Target, a DUF4318 domain-containing protein from Clostridia: MSKIVNNLLKKAFYIDLEDSLNYPSPKKICEAVTKYCIANKETFEIIKSSTPVTFRLDNTLYEATVGMARGGYILHCKEI

Starting antibody Fv: VH: EVQLLESGGGLVRPGGSLRLSCAASEFILRKNAIVWVRQAPGKGLEWVSAILPYAGLTYYADSVKSRFTISRDNSKNTLYLQMNSLRAEDTAVYYCARLAIKRGNALDLWGRGTLVTVSS VL: QSVLTQPPSVSAAPGQKVAVSCSGSSSLIEKYSVSWYQQLPGTAPKLLIYDNNKRASGIPDRFSGSKSGTSATLGITGLQTGDEADYYCGTIDIPHLSFVFGGGTRLTVL

A model of the two together, with the target as the first chain:
């Protein structure tokens, strides 16, 4: 009956920034992604280290974009 | 075989400089977080510096910050530690070691070490 | 600060067992995986235990690890004279990408 929703949902998650008050450089985005993967014991690969930063985690390709949460910057990582 | 091999240790006077090398065999340094760890004679292990995979961001212990620089030459699969303004307390055996993300971020591979002596 | 505390020495007779403790803060040992390293006299450290309780390749099953709260323990049974070494616990401080070691424990087998 309603099978369309499953096929359109993409994986997404957020990564907190250590300095949420300043817009993050590409290097700081890569650092945050790397620390996230190390903290979660996940191997990864940085595919593109310039904006938009792109990485592979658990065989899924993600794009990290800068968003806002609770008055500060945060990374939104979404499957592409 | 999978290994790390340090070189470049020696005797240097206070205020001098020295560059250590760490050559990796049979794995790619760029894909791994690598650390320098030192051990003064008769003392315990002390973390010195780290370099992250890919983007190559670097971290330093407060005791060496601004004096030491970690770097990586991907074409030679070799890690370096440039040590400037050396002090007597920098005297130690210096090891490079690999951080294994899938092994709980443990240091799963160690070199044999290279001795640095800072003495008049 | 964030110091991992180990007893400076432990000893036991051949064939006996010993435990080496490692105490830290909730921001380190409780939060992050603990690893254990053996340093035989005159040699580089080598990994014994990773991820709190998993043995590295080639490490015999008489070496074991455990963690509870802010404390971790390395257990060694069936002690042999070749086990005489320094033992270090370690953990990562991920925000700083620094590695924190305990002060080390000298094991004497007598």
């Amino acid at each position: 009956m309603s099978k369309i929703v499953n096929n359109l949902l993409k994986k997404a998650f957020y990564i907190d920034l250590e300095d949420s008050l300043n817009y993050p450089s590409p290097k700081k985005i890569c650092e945050a992604v790397t620390k996230y993967c190390i903290a979660n014991k996940e191997t990864f690969e940085i595919i593109k280290s310039s904006t938009p930063v792109t990485f592979r985690l658990d065989n899924t390709l993600y794009e990290a974009t800068v968003g806002m949460a609770r008055g500060g910057y945060i990374l939104h990582c979404k499957e592409i | 075989e999978v290994q790390l091999l340090e070189s470049g240790g020696g005797l240097v006077r206070p205020g001098g400089s020295l560059r250590l090398s760490c050559a990796a065999s049979e794995f790619i340094l760029r894909k791994n977080a690598i650390v320098w760890v030192r051990q003064a004679p008769g003392k315990g292990l002390e973390w010195v510096s780290a370099i992250l995979p890919y983007a190559g961001l670097t971290y330093y212990a407060d005791s060496v910050k601004s004096r030491f620089t970690i770097s990586r030459d991907n074409s030679k699969n070799t890690l370096y530690l440039q040590m400037n303004s050396l002090r007597a307390e920098d005297t130690a055996v210096y090891y490079c070691a690999r951080l294994a993300i899938k092994r709980g971020n443990a240091l799963d591979l160690w070199g044999r070490g290279t001795l640095v002596t800072v003495s008049s | 600060q964030s110091v991992l505390t180990q007893p400076p020495s432990v000893s036991a007779a051949p064939g006996q067992k010993v435990a080496v403790s490692c105490s830290g803060s909730s921001s380190l040992i409780e939060k992050y995986s603990v690893s254990w390293y053996q340093q035989l006299p005159g040699t580089a450290p080598k990994l014994l235990i990773y991820d709190n309780n998993k043995r590295a390749s080639g490490i015999p099953d008489r070496f074991s690890g455990s963690k509870s709260g802010t404390s971790a323990t390395l257990g060694i049974t069936g002690l042999q004279t070749g086990d005489e070494a320094d033992y270090y616990c370690g953990t990562i401080d991920i925000p700083h990408l620094s590695f924190v070691f305990g002060g080390g424990t000298r094991l004497t087998v007598l």

The site spans a target helix (Cys30 to Ala39), a loop (Lys41 to Thr43) and a strand (Phe44 to Ile46). Antibody residues are marked HC or LC and numbered sequentially along each chain; unmarked residues are the target's. Every structure and binding effect here is computed, not measured.

The starting design is the current lead for trial 1, which makes HC Leu29→Val, at a position without steady target contact, and HC Lys102→Arg, where the CDR-H3 lysine pairs with Glu42 and touches Thr43. The variant scores level with the current lead and is not kept. In a different pose, the arginine preserves the positive charge and the Glu42 salt bridge while touching the target's Phe13 and Leu57.

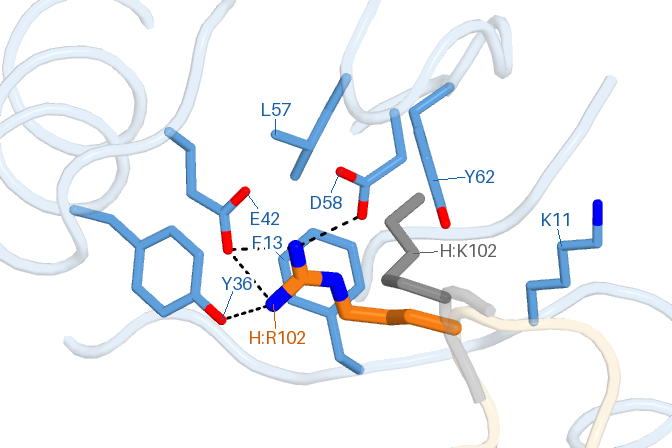
HC Lys102→Arg near Phe13, Glu42 and Leu57, with the old side chain gray, the new one orange and target residues blue. The close-ups each come from a single predicted structure, whose polar contacts are dashed; the text goes by what most predictions agree on, which may be fewer bonds.

Trial 2 combines HC Tyr54→Met with LC Asp51→Trp. The CDR-H2 tyrosine lies along Phe44, Glu45 and Ile46, hydrogen-bonding to the Phe44 backbone, while the aspartate pairs with Lys41. This variant comes out far behind in the prediction, with no reliable pose. Tryptophan cannot form the salt bridge, though either substitution could be responsible.

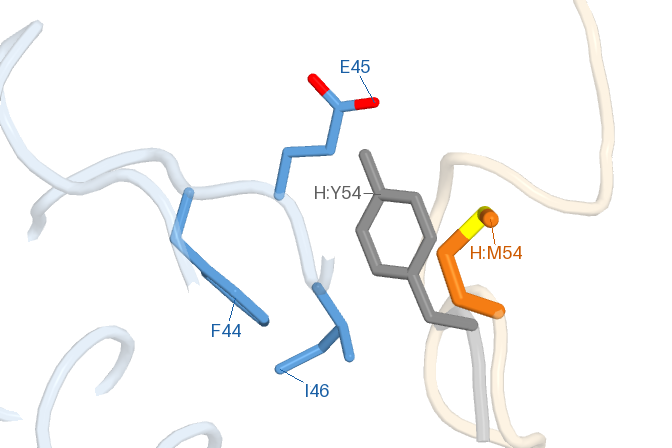
HC Tyr54→Met with Phe44, Glu45 and Ile46.

Trial 3 makes HC Leu52→Ile, HC Leu57→Ala, LC Pro95→Leu and LC Leu97→Asp. The first leucine touches Thr34, the second Lys27 and Glu31, and both LC residues meet Lys35. The set is expected to reduce affinity sharply, and its placement is uncertain. Losing nonpolar contact along the helix may contribute.

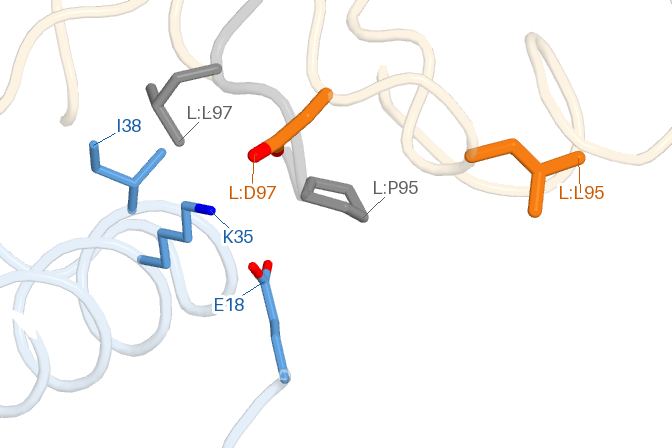
LC Pro95→Leu and LC Leu97→Asp with Glu18, Lys35 and Ile38.

Trial 4 revisits three contacts with HC Tyr54→Ala, HC Leu57→Ile and LC Asp51→Leu, and adds HC Tyr59→Trp, replacing a hydrogen-bond partner of Glu31. It scores far below the current lead, without a dependable pose. Polar contacts to the strand, helix and loop are all at stake, so none can be singled out.

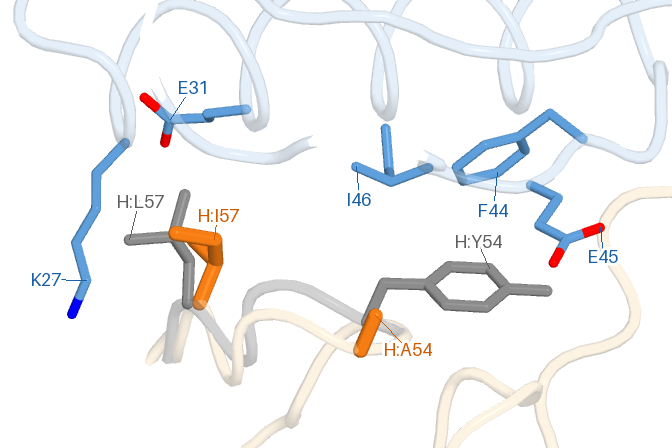
HC Tyr54→Ala and HC Leu57→Ile with Lys27, Glu31 and Phe44 to Ile46.

In trial 5, HC Tyr54→Ala accompanies LC Ser33→Pro, which replaces a CDR-L1 serine hydrogen-bonded to Lys41. The pair falls far behind in the prediction and finds no convincing placement. Proline lacks the hydroxyl and may distort the loop, while alanine gives up the ring against the strand.

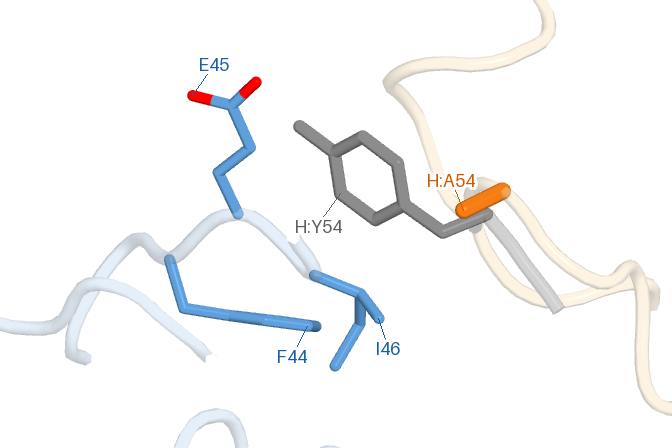
HC Tyr54→Ala with Phe44, Glu45 and Ile46.

Trial 6 joins HC Tyr54→Ala, on the strand, with HC Leu52→Phe at Thr34, HC Ala55→Glu at Cys30 and the noncontacting HC Leu29→Val. Together they are expected to enhance affinity greatly, and all four enter the current lead. HC Phe52 reaches Ile38 as well as Thr34, HC Ala54 touches Ile46, and HC Glu55 grazes Ser49. Nearby, HC Pro53 gains a backbone-to-backbone hydrogen bond with Ile46, HC Arg30 pairs with Glu45, and HC Lys31 packs against that glutamate. The small alanine plausibly lets CDR-H2 approach the strand, but trials 4 and 5 show that any benefit depends on the accompanying substitutions.

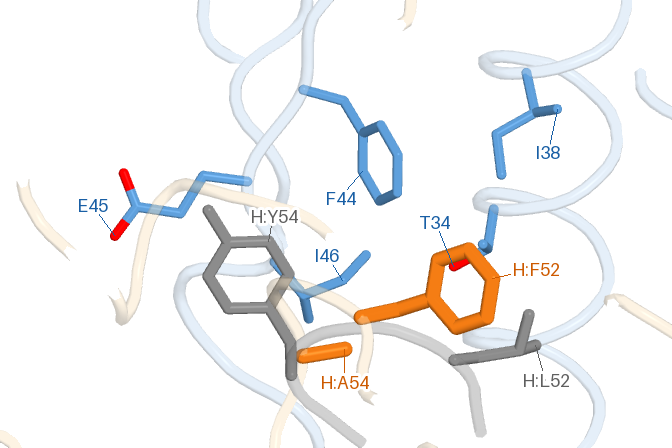
HC Tyr54→Ala and HC Leu52→Phe with Thr34, Ile38 and Phe44 to Ile46.

Trial 7 makes HC Ala54→Tyr at Ile46, HC Ala100→Asn at a noncontacting position, LC Ser33→Asp where serine now only brushes Lys41, and LC Ile92→Phe at Ile38. The result scores below the current lead. The aspartate pairs with Lys41 and the phenylalanine retains Ile38. The tyrosine, however, lies against Glu45 and Ile47, and the HC Arg30 salt bridge and HC Pro53 backbone bond disappear, suggesting that its bulk shifts the fit along the strand.

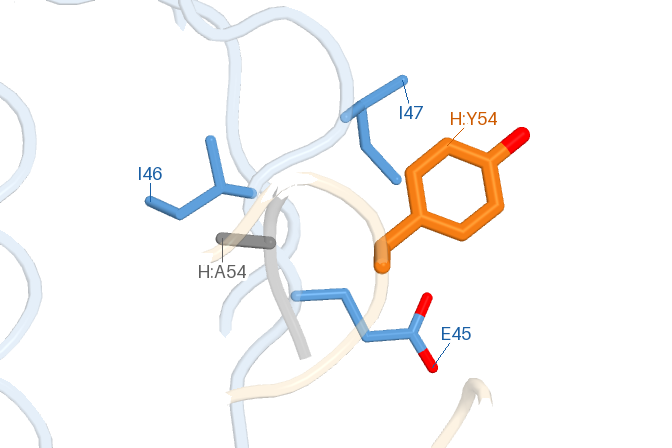
HC Ala54→Tyr with Glu45, Ile46 and Ile47.

Trial 8 tests HC Arg30→Gln at Glu45, HC Leu57→Gly at Glu31 and Thr34, LC Ser33→Trp near Lys41, and LC Ile94→Ser, where the CDR-L3 isoleucine covers Lys35, Ile38 and Ala39. A large reduction in affinity is expected, and no pose is trustworthy. Removing a charge pair and two hydrophobic side chains together is a plausible cause.

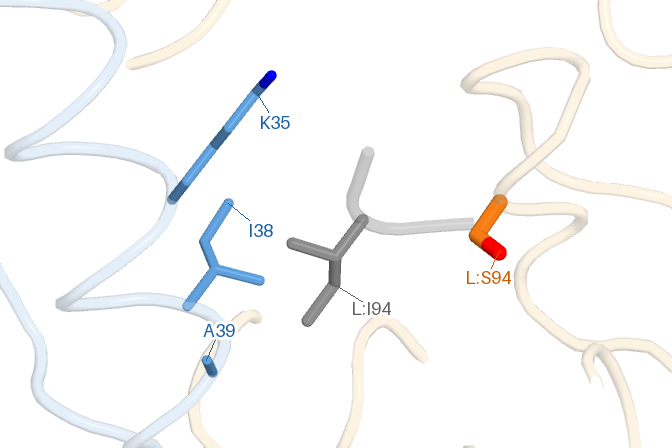
LC Ile94→Ser with Lys35, Ile38 and Ala39.

Trial 9 pairs HC Lys31→Arg, against Glu45, with LC Ile94→Glu, on the helix. The variant comes out far behind in the prediction, its pose unresolved. Glutamate might seem a partner for Lys35, but burying a charge beside Ile38 and Ala39 is probably costly.

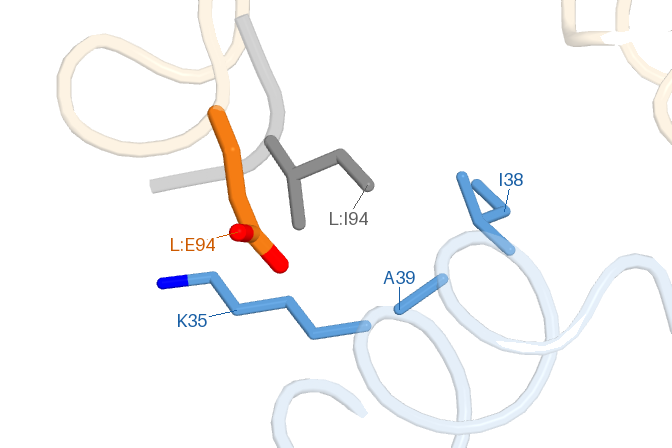
LC Ile94→Glu with Lys35, Ile38 and Ala39.

Trial 10 makes HC Phe52→Trp and LC Ile94→Met, replacing two residues that share Ile38. It scores about even with the current lead, which stands. Tryptophan keeps Thr34 and Ile38, while methionine keeps Lys35 and Ile38 but loses Ala39. Both positions appear to tolerate some variation in hydrophobic shape.

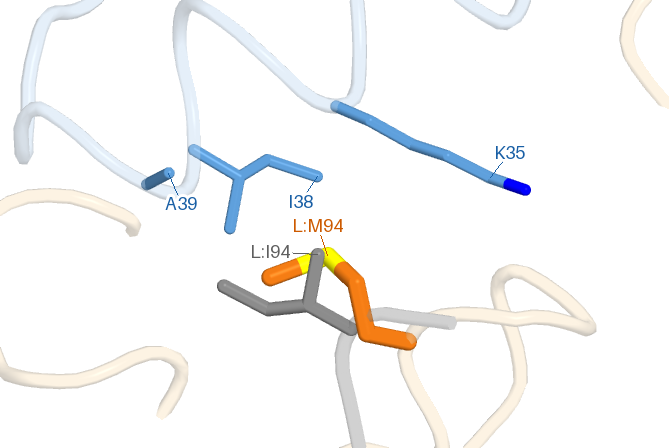
LC Ile94→Met with Lys35, Ile38 and Ala39.

Trial 11 introduces HC Phe52→Tyr, over Thr34 and Ile38, and HC Leu57→Met, over Glu31 and Thr34. Affinity is expected to stay much the same, and neither is retained. Tyrosine preserves the ring's contacts, and methionine meets Lys27, Cys30 and Glu31, apparently trading one patch for another.

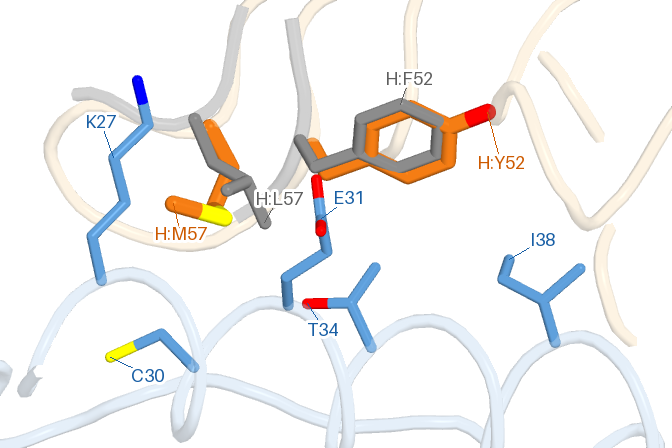
HC Phe52→Tyr and HC Leu57→Met with Lys27, Cys30, Glu31, Thr34 and Ile38.

Trial 12 takes just LC Ser33→Asp, beside Lys41, and LC Ile92→Phe, against Ile38. The pair comes out ahead in the prediction and joins the current lead. LC Asp33 gives Lys41 a second acidic partner alongside LC Asp51, and LC Phe92 packs against Ile38. These interactions seem to outweigh lost polar contacts from HC Lys102 and HC Asn105, though the two substitutions share the credit. The comparison also traces trial 7's setback to one or both of its HC substitutions.

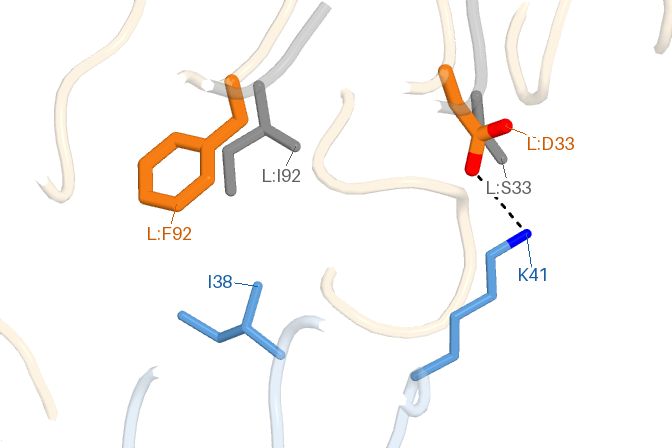
LC Ser33→Asp and LC Ile92→Phe with Ile38 and Lys41.

Trial 13 makes HC Phe52→Ile, HC Asn105→Lys, LC Phe92→Arg and LC Ile94→Lys. All four original residues border Ile38, the asparagine only marginally. The variant scores far below the current lead and cannot be placed reliably. Positive charges probably suit neither this hydrophobic patch nor the neighboring Lys35 and Lys41.

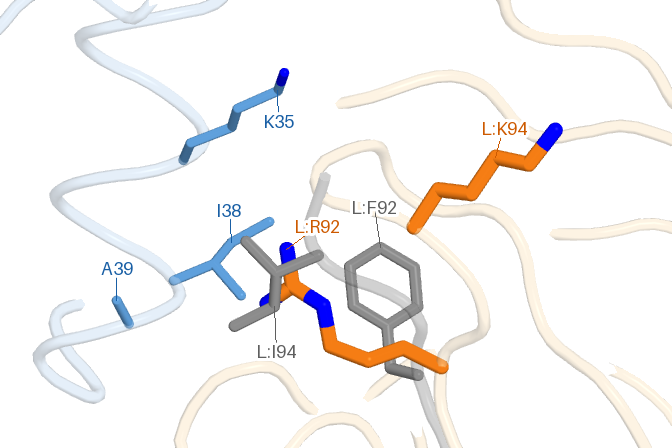
LC Ile94→Lys and LC Phe92→Arg with Lys35, Ile38 and Ala39.

Trial 14 combines HC Glu55→Arg, at a residue whose backbone hydrogen-bonds to Ser49, with LC Ile94→Glu on the helix. These are expected to reduce affinity severely, with no credible pose. The parallel with trial 9 casts suspicion on the glutamate, although it is never tested alone.

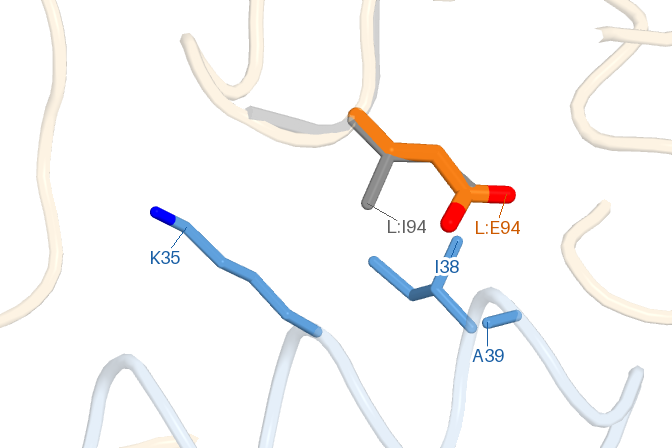
LC Ile94→Glu with Lys35, Ile38 and Ala39.

Trial 15 brings HC Pro53→Tyr at the strand, HC Tyr59→His at Glu31, LC Ile94→Leu on the helix, and HC Ile101→Leu, where isoleucine nestles among Ile38, Lys41, Glu42 and Phe44. In the prediction, it comes out far behind. LC Leu94 keeps its partners, but HC Tyr53 lacks the Ile46 backbone bond, HC His59 hardly reaches Glu31, and HC Leu101 loses Glu42. The LC Asp51 salt bridge also goes, suggesting a loosening across the site.

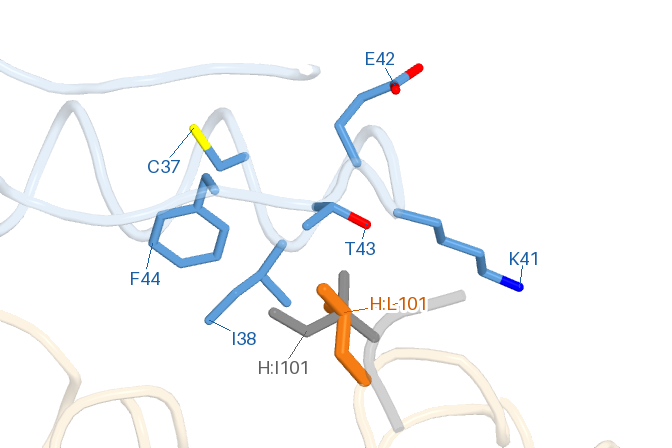
HC Ile101→Leu with Cys37, Ile38 and Lys41 to Phe44.

Trial 16 makes HC Ala100→Tyr, which has no steady target partner, and HC Lys102→Arg, against Thr43. The pair scores below the current lead. Arginine keeps Thr43 and adds a salt bridge to Asp58, while tyrosine makes no lasting contact, so the contacts do not explain the decline.

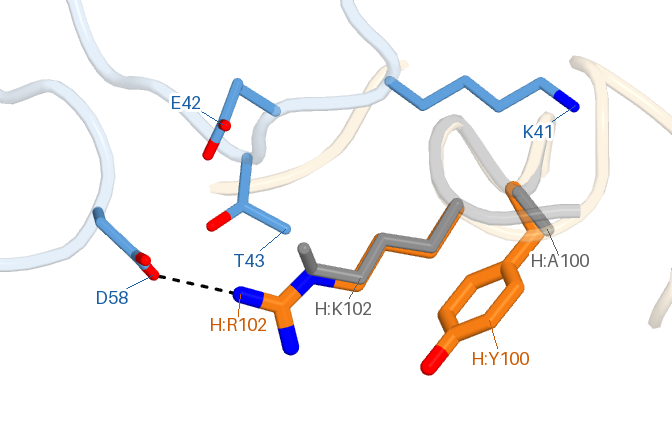
HC Ala100→Tyr and HC Lys102→Arg with Lys41 to Thr43 and Asp58.

The best design comes from trial 12 and scores far above the start, with a confidently modelled interface. It carries HC Leu29→Val, Leu52→Phe, Tyr54→Ala and Ala55→Glu, plus LC Ser33→Asp and Ile92→Phe.

Final design: VH: EVQLLESGGGLVRPGGSLRLSCAASEFIVRKNAIVWVRQAPGKGLEWVSAIFPAEGLTYYADSVKSRFTISRDNSKNTLYLQMNSLRAEDTAVYYCARLAIKRGNALDLWGRGTLVTVSS VL: QSVLTQPPSVSAAPGQKVAVSCSGSSSLIEKYDVSWYQQLPGTAPKLLIYDNNKRASGIPDRFSGSKSGTSATLGITGLQTGDEADYYCGTFDIPHLSFVFGGGTRLTVL

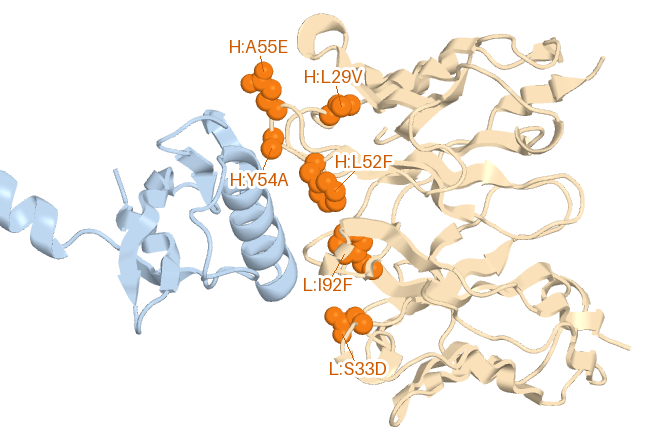
The final complex, with the target pale blue, the antibody pale orange and substituted side chains as orange spheres.

The predictions favor hydrophobic cover around Ile38: an aromatic ring at HC 52, phenylalanine at LC 92, isoleucine at HC 101, and isoleucine or methionine at LC 94. They favor acidic partners for Lys41 at LC 33 and LC 51, and tyrosine at HC 59 for Glu31. Along the strand, the preferred arrangement has HC Arg30 pairing with Glu45 and HC Pro53 bonding to the Ile46 backbone, beside a small HC Ala54. Since substitutions always come in groups, these preferences remain inferences. The predictions discourage charged or small polar residues at LC 94, stripping nonpolar contacts from the helix, and adding bulk at HC 53 or HC 100.